The starting design is a 63-residue minibinder against an IrrE N-terminal-like domain-containing protein from unclassified Krylovirinae.

Target: MSKKVIAHPYDVVVHLHTDRAKLARAAMHSRDAREELLDSLDGVAGVCCGRGAHVHIGVFVDGAVYRRQTLVHELVHACMEILGDAGVPVERSNNEALAYLLDNLYARLEGFL

Starting design: MKRIVIEILEDNDDHTTVRAELIEEDDGGRERVLFTIYMSFPSDFPEALPRLIRFMEKVMRDN

This is the structural model for those sequences.
């Protein structure tokens, strides 16, 4: 399974994959890089990769609770990369951008697990 | 000049989390991250790191 959503207002496309081969094909253009990524994903539970306009998330575990926990984990990585690239700080005293972005992405993606 | 940086972010009895980055440095010493990958895997999976290194070498060649 592969699905994508746009992370507003940052215009980053966040991709969710539950199939390792689909993630490798979507994330890498070079055949050699695709094959090596696919090989390195063997046994991996969760992944977050990419930079700039596209972020790819993989959730490769079984069980409804474990899949959702893994998605939250990888979305934290994605959100921090998106906000960092946008120059938006995440601080103890001010972290609403992270809270909002994470809530929004999770609500739009979790139904596809 | 380009380099690959791999950091073990968490390592416990149940899982290991790593981050690998491809970093480019210009003539003025400014750094730009060209690619990032975070991976989580069982702590008893010893082939994971060598495989990640080989993948990152291909990413560096492509950039």
């Amino acid at each position: 399974m592969s699905k994508k959503v746009i992370a507003h207002p940052y215009d980053v496309v966040v991709h969710l994959h539950t199939d390792r081969a689909k993630l490798a094909r979507a994330a890498m253009h070079s055949r050699d890089a695709r094959e090596e990524l696919l090989d390195s994903l063997d046994g991996v539970a969760g992944v977050c990769c990419g930079r700039g306009a596209h972020v790819h998330i993989g959730v490769f575990v079984d069980g409804a609770v474990y899949r959702r926990q893994t998605l939250v984990h990888e979305l934290v990585h994605a959100c921090m990369e998106i906000l960092g690239d946008a120059g938006v700080p995440v601080e103890r005293s001010n972290n609403e951008a992270l809270a909002y972005l994470l809530d929004n992405l999770y609500a739009r993606l979790e139904g596809f697990l | 000049m380009k380099r690959i940086v791999i950091e073990i972010l968490e390592d416990n009895d149940d899982h290991t989390t790593v981050r690998a980055e491809l970093i480019e440095e210009d003539d003025g010493g400014r750094e730009r991250v060209l690619f990032t990958i975070y991976m989580s895997f069982p702590s008893d999976f010893p082939e994971a790191l060598p495989r990640l290194i080989r993948f990152m070498e291909k990413v560096m060649r492509d950039n």

The binder's third strand pairs with the target's strand running from Ala45 to Gly50. Beside it, the binder's helix lies against the target's Met28, Ser30 and the helix from Asp32 to Ser40. All structures and binding outcomes here are predictions from modelled interfaces, not measurements.

Each variant is built on the current lead, initially the starting design. Residues belong to the binder unless assigned to the target.

## Variant 1

Do glutamine in place of Leu52 and tyrosine in place of Lys58 compromise recognition of the target?

Result: Yes, predicted recognition is severely compromised. Tyr58 keeps lysine's neighbours, target Asp32, Ala33 and Glu36, while Gln52 loses only a faint touch with target Ser40. These contacts do not explain so large a drop.

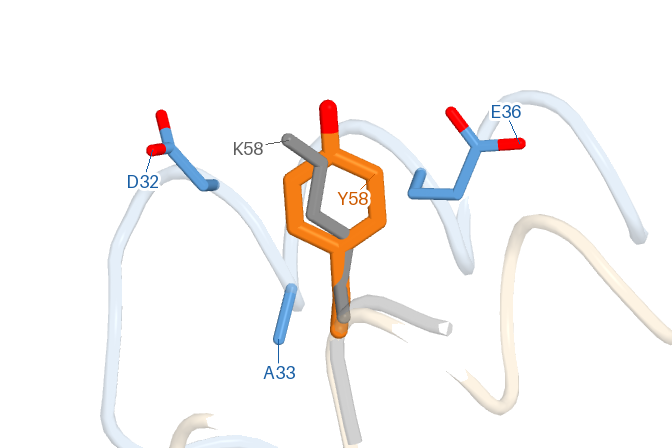
Tyrosine in place of Lys58, with the old side chain gray, the new one orange, and target Asp32, Ala33 and Glu36 blue. Throughout, dashed lines are the polar contacts of just the one model drawn; a bond that most other predictions lack is treated as absent in the text.

## Variant 2

Is binding preserved with leucine in place of Thr36, asparagine in place of both Tyr38 and Ser40, and tyrosine in place of Asp62?

Result: No, predicted binding is reduced. Strand pairing survives, but Asn38 lacks tyrosine's side-chain contacts with target Cys48 and Glu81, and Tyr62 loses the hydrogen bond to target Ser30. Leu36 and Arg19 now reach target Glu81, apparently without compensating.

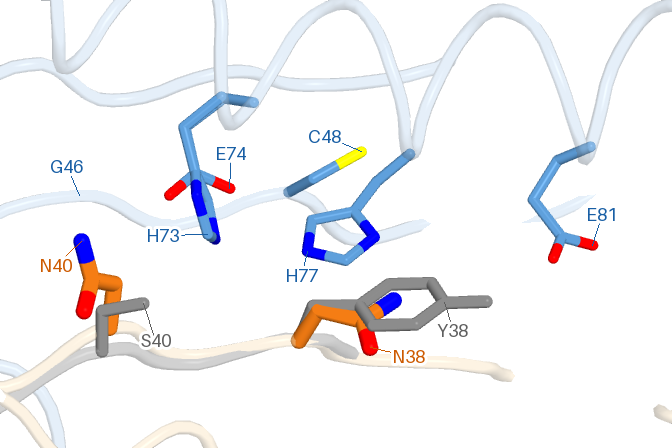
Asparagine in place of Tyr38 and Ser40, with target Gly46, Cys48, His77 and Glu81.

## Variant 3

Is the variant with tyrosine in place of Phe55 a stronger or weaker binder than the current lead?

Result: Weaker, by prediction. The ring still meets target Met28, Glu36 and Leu37, and Lys58 gains a salt bridge to target Asp32. The added hydroxyl may be costly to bury in this largely nonpolar patch.

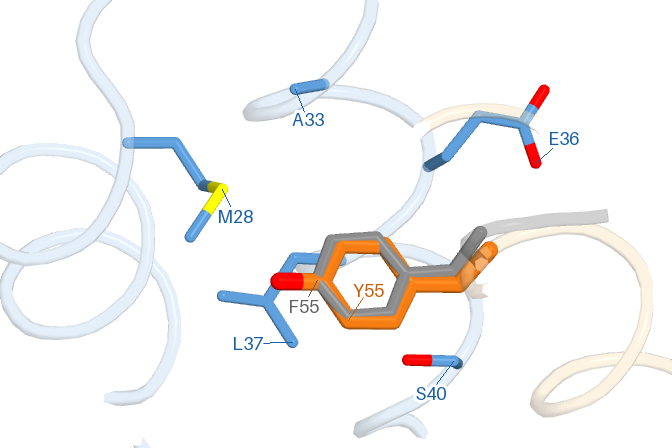
Tyrosine in place of Phe55, with target Met28, Glu36 and Leu37.

## Variant 4

Is binding gained or reduced with glutamine in place of Lys58?

Result: Predicted binding is gained, and this becomes the current lead. Gln58 rests against the same target residues, Asp32, Ala33 and Glu36, so the contacts offer no clear reason. A shorter, neutral polar side chain may settle there more easily.

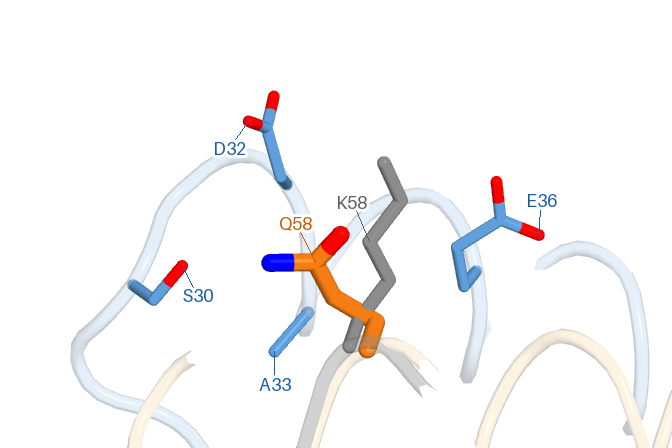
Glutamine in place of Lys58, with target Asp32, Ala33 and Glu36.

## Variant 5

Imagine the current lead with leucine in place of Phe55. How would its affinity compare?

Result: Predicted affinity is lower. Leucine keeps target Glu36 and Leu37 but no longer reaches target Met28, although Val59 moves against it. Being nonpolar seems insufficient without the ring's reach.

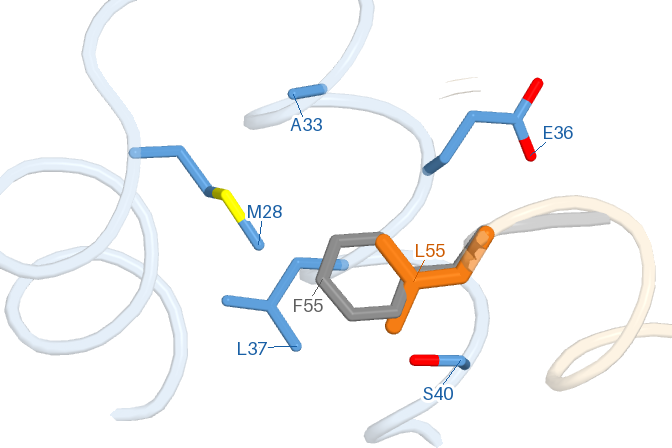
Leucine in place of Phe55, with target Met28, Glu36 and Leu37.

## Variant 6

Do alanine in place of Tyr38 and phenylalanine in place of Gln58 compromise recognition?

Result: Yes, severely, in the prediction. Ala38 keeps its backbone bond but gives up side-chain contact with target Cys48 and Glu81, and the like charges of binder Glu21 and target Glu81 come close. Phe58 loses target Ala33 and puts a nonpolar ring between acidic residues. Either mutation could be responsible.

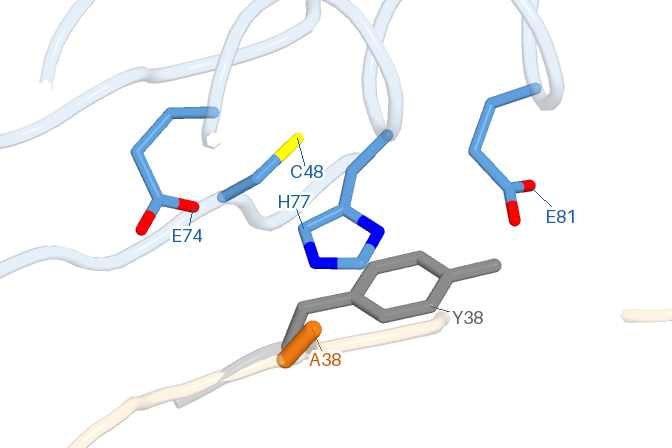
Alanine in place of Tyr38, with target Cys48, His77 and Glu81.

## Variant 7

Is binding preserved with glycine in place of Val33, leucine in place of both Phe35 and Arg54, and tryptophan in place of Phe55?

Result: No, modelled binding is reduced. Gly33 lets go of target Arg51, Leu35 loses target Met28 and Gly50, and Leu54 cannot keep the salt bridge to target Glu36. Trp55 adds a hydrogen bond to the backbone of target Ala33, but its own effect cannot be separated out.

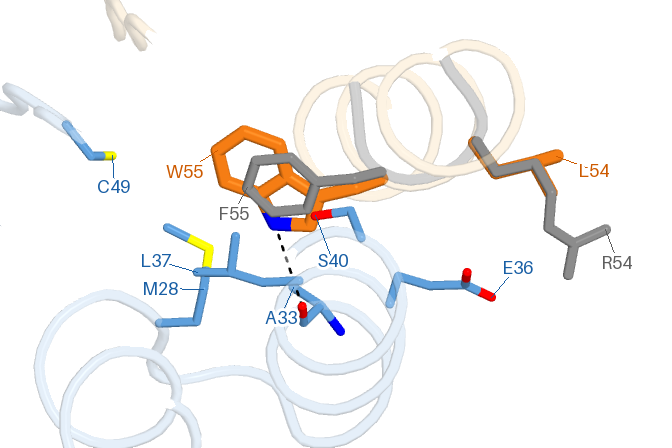
Tryptophan in place of Phe55 and leucine in place of Arg54, with target Met28, Ala33, Glu36 and Leu37.

## Variant 8

Does arginine in place of Pro42 make a stronger or weaker binder?

Result: Neither; it is predicted to be about on par and is not kept. Proline only grazes target Gly43, whereas arginine lies against target Ala45, and Ser40 gains a hydrogen bond to target Glu74. Phe45's lost contacts and Arg51's lost salt bridge to target Asp39 may offset this.

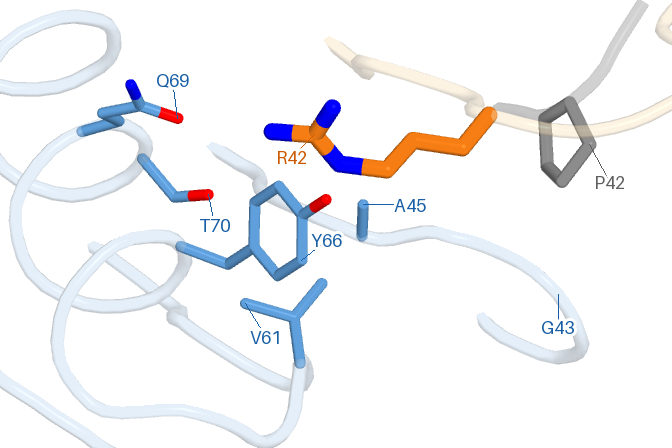
Arginine in place of Pro42, with target Gly43, Ala45 and Tyr66.

## Variant 9

Is binding gained or reduced with tyrosine in place of both Arg54 and Phe55, threonine in place of Val59, and serine in place of Asp62?

Result: Predicted binding is greatly reduced. The model finds no reliable placement for the binder, so new contacts cannot be read. The mutations remove the charge that pairs with target Glu36, repeat the unfavorable Tyr55, and alter the residues facing target Met28 and Ser30.

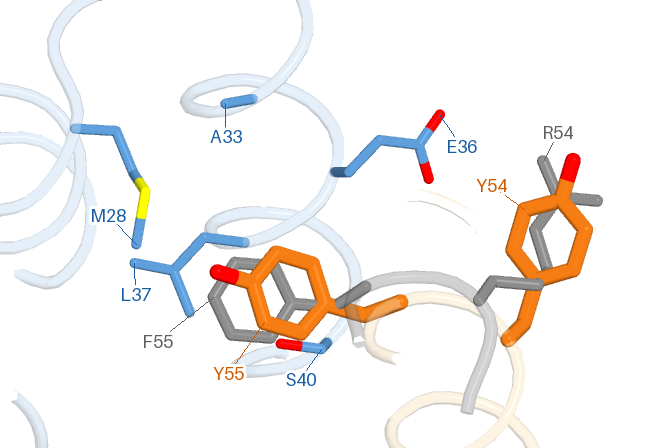
Tyrosine in place of Phe55 and Arg54, with target Met28, Glu36 and Leu37.

## Variant 10

Imagine aspartate in place of Val33, lysine in place of Arg51, tyrosine in place of Phe55 and glutamine in place of Asp62. How would affinity compare?

Result: Predicted affinity is far lower. All the mutated positions keep their partners, but Asp33 brings negative charge near target Glu81. That repulsion plausibly adds to the cost of Tyr55.

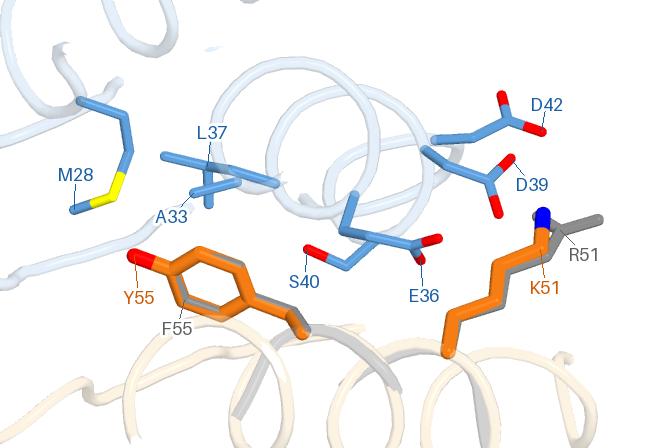
Tyrosine in place of Phe55 and lysine in place of Arg51, with target Met28, Leu37, Asp39 and Asp42.

## Variant 11

Do leucine in place of Ile37, asparagine in place of both Pro42 and Arg51, and histidine in place of Asp62 compromise recognition?

Result: Yes, predicted recognition is compromised. Leu37 and His62 keep their partners, and Asn42 just brushes target Ala45. Neutral Asn51 forfeits the salt bridges to target Asp39 and Asp42, a possible cause, though Phe45 also loses its contacts.

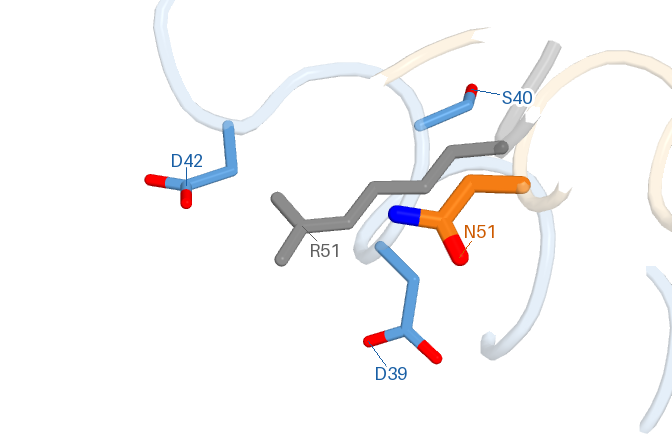
Asparagine in place of Arg51, with target Asp39, Ser40 and Asp42.

## Variant 12

Is binding preserved with leucine in place of Met39?

Result: Yes, predicted binding is essentially preserved, and the lead stays. Leucine trades target Ser40 for Val47, a natural nonpolar partner, while keeping target Val44. Binder Ser40 gains a hydrogen bond to target Glu74 but binder Arg51 loses its salt bridges, perhaps an even exchange.

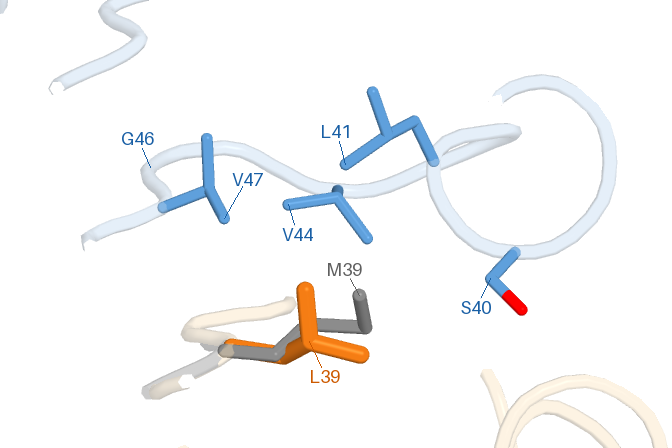
Leucine in place of Met39, with target Ser40, Val44 and Val47.

## Variant 13

Is the variant with lysine in place of both Arg51 and Met60 a stronger or weaker binder?

Result: Stronger, by prediction, and it becomes the current lead. Lys51 keeps the salt bridges to target Asp39 and Asp42, and position 60 has no lasting target contact before or after. His15 gains a hydrogen bond to target Tyr66, but the contacts do not show which mutation helps.

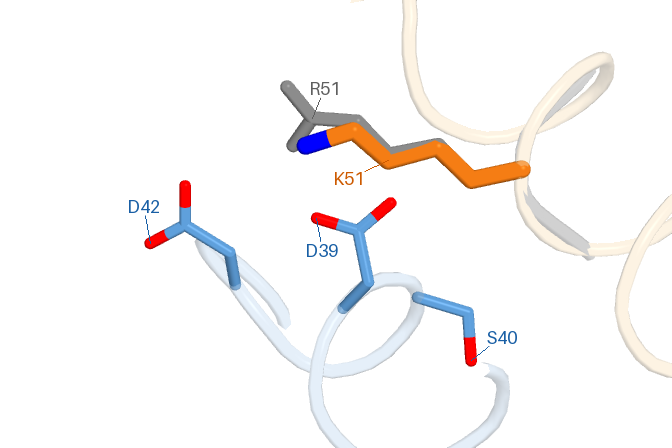
Lysine in place of Arg51, with target Asp39, Ser40 and Asp42.

## Variant 14

Is binding gained or reduced with serine in place of both Thr16 and Asp44, leucine in place of Met39, and arginine in place of Pro42?

Result: Predicted binding is gained, and these mutations are all carried forward. Leu39 nestles against target Val44 and Val47, Arg42 reaches target Ala45 and Tyr66, and Ser40 bonds to target Glu74, although Tyr38 leaves target Glu81. Neither new serine steadily touches the target. Leu39 and Arg42 each made little difference alone on an earlier lead, so the gain may depend on the combination or on the serines.

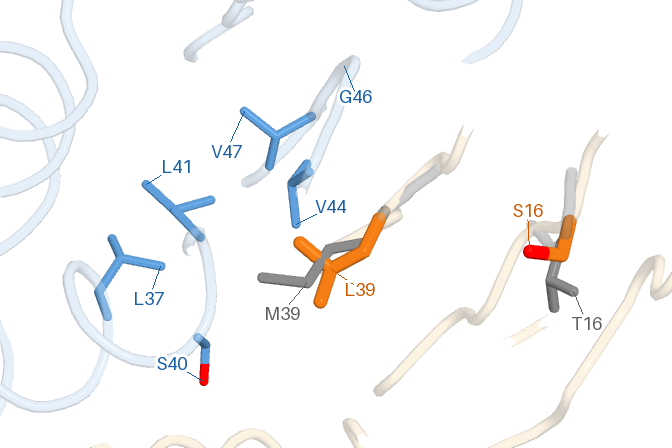
Leucine in place of Met39 and serine in place of Thr16, with target Ser40, Leu41, Val44 and Val47.

## Variant 15

Imagine asparagine in place of Leu39 and arginine in place of Lys51. How would affinity compare?

Result: Predicted affinity is comparable, and the lead stays. Asn39 loses target Val47 but keeps Val44, and Arg51 retains the salt bridge to target Asp42. Position 39 seems not to require a nonpolar side chain.

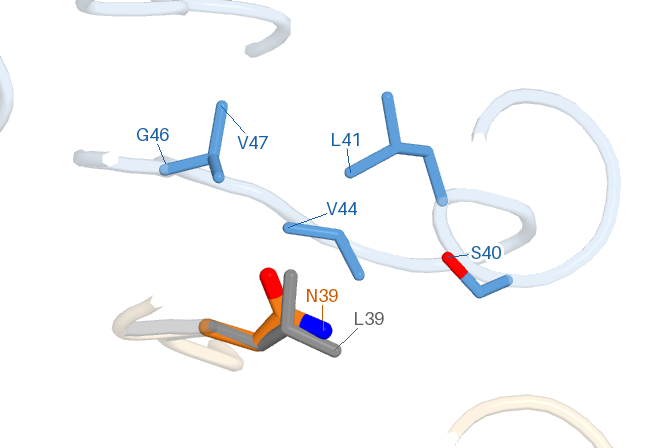
Asparagine in place of Leu39, with target Val44 and Val47.

## Variant 16

Do arginine in place of Leu39, glycine in place of Ser40, tryptophan in place of Phe55 and alanine in place of Gln58 compromise recognition?

Result: Yes, predicted recognition suffers badly. Gly40 loses serine's backbone pairing with target Ala45 and Gly46 and its hydrogen bonds to target His73 and Glu74. Arg39 leaves the target's valines, Trp55 misses target Met28, and Ala58 loses target Asp32. Flexible glycine may loosen the strand, but no mutation is isolated.

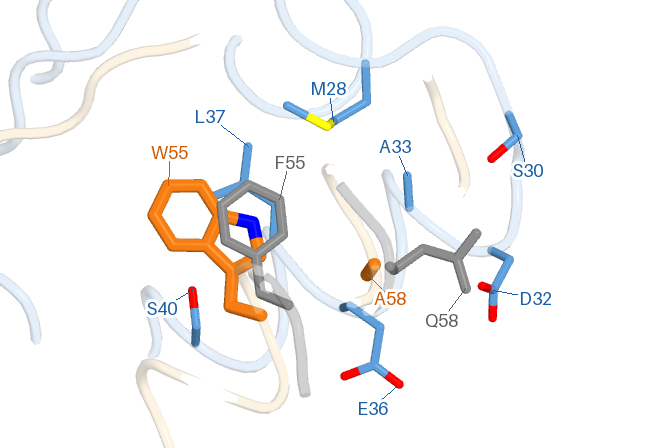
Tryptophan in place of Phe55 and alanine in place of Gln58, with target Met28, Asp32, Ala33, Glu36 and Leu37.

## Variant 17

Is binding preserved with threonine in place of Val33 and arginine in place of Lys51?

Result: Yes, essentially preserved in the model, and the lead stays. Threonine, shaped like valine, still rests against target Arg51, while binder Arg51 keeps the salt bridge to target Asp42. Both swaps conserve the shape or charge that these contacts seem to use.

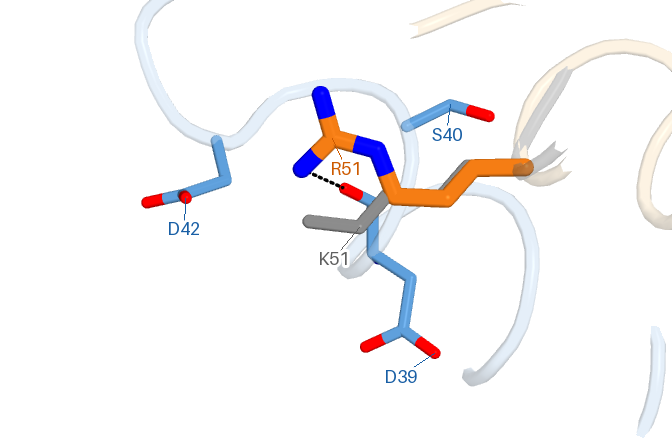
Arginine in place of Lys51, with target Asp39, Ser40 and Asp42.

## What the target favors

The best design is variant 14, predicted to bind far better than the start. It carries Ser16, Leu39, Arg42, Ser44, Lys51, Gln58 and Lys60.

Final design: MKRIVIEILEDNDDHSTVRAELIEEDDGGRERVLFTIYLSFRSSFPEALPKLIRFMEQVKRDN

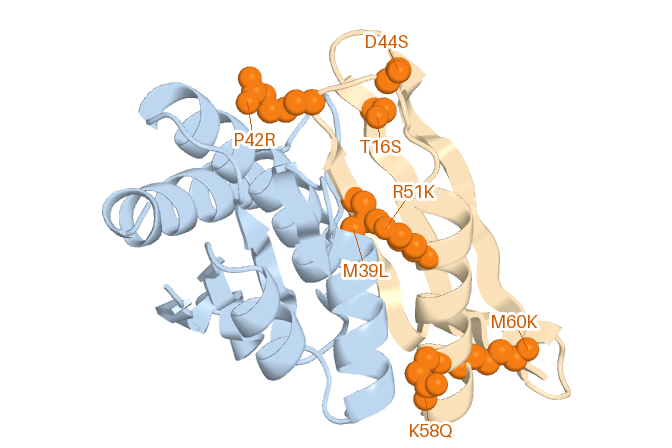
The final complex, with the target pale blue, the binder pale orange and the side chains that differ from the start as orange spheres.

The predictions favor a binder strand paired with the target's through positions 36, 38 and 40. Along it, nonpolar Phe35 and Ile37 cover target Cys49, Tyr38 spans target Cys48 and His77, and Ser40 offers a hydroxyl to target His73 and Glu74. Position 39 tolerates methionine, leucine or asparagine, and position 33 valine or threonine.

On the helix, the clearest preferences are phenylalanine at 55, against target Met28 and Leu37, and glutamine over lysine at 58. The predictions also favor lysine or arginine at 51 and arginine at 54, facing target Glu36, Asp39 and Asp42, and retain Asp62 bonded to target Ser30.

They argue against tyrosine or leucine at 55. With less certainty, since these mutations come only in groups, they also disfavor small residues at 38, glycine at 40, aromatic rings at 58, loss of positive charge at 51 or 54, and negative charge near target Glu81.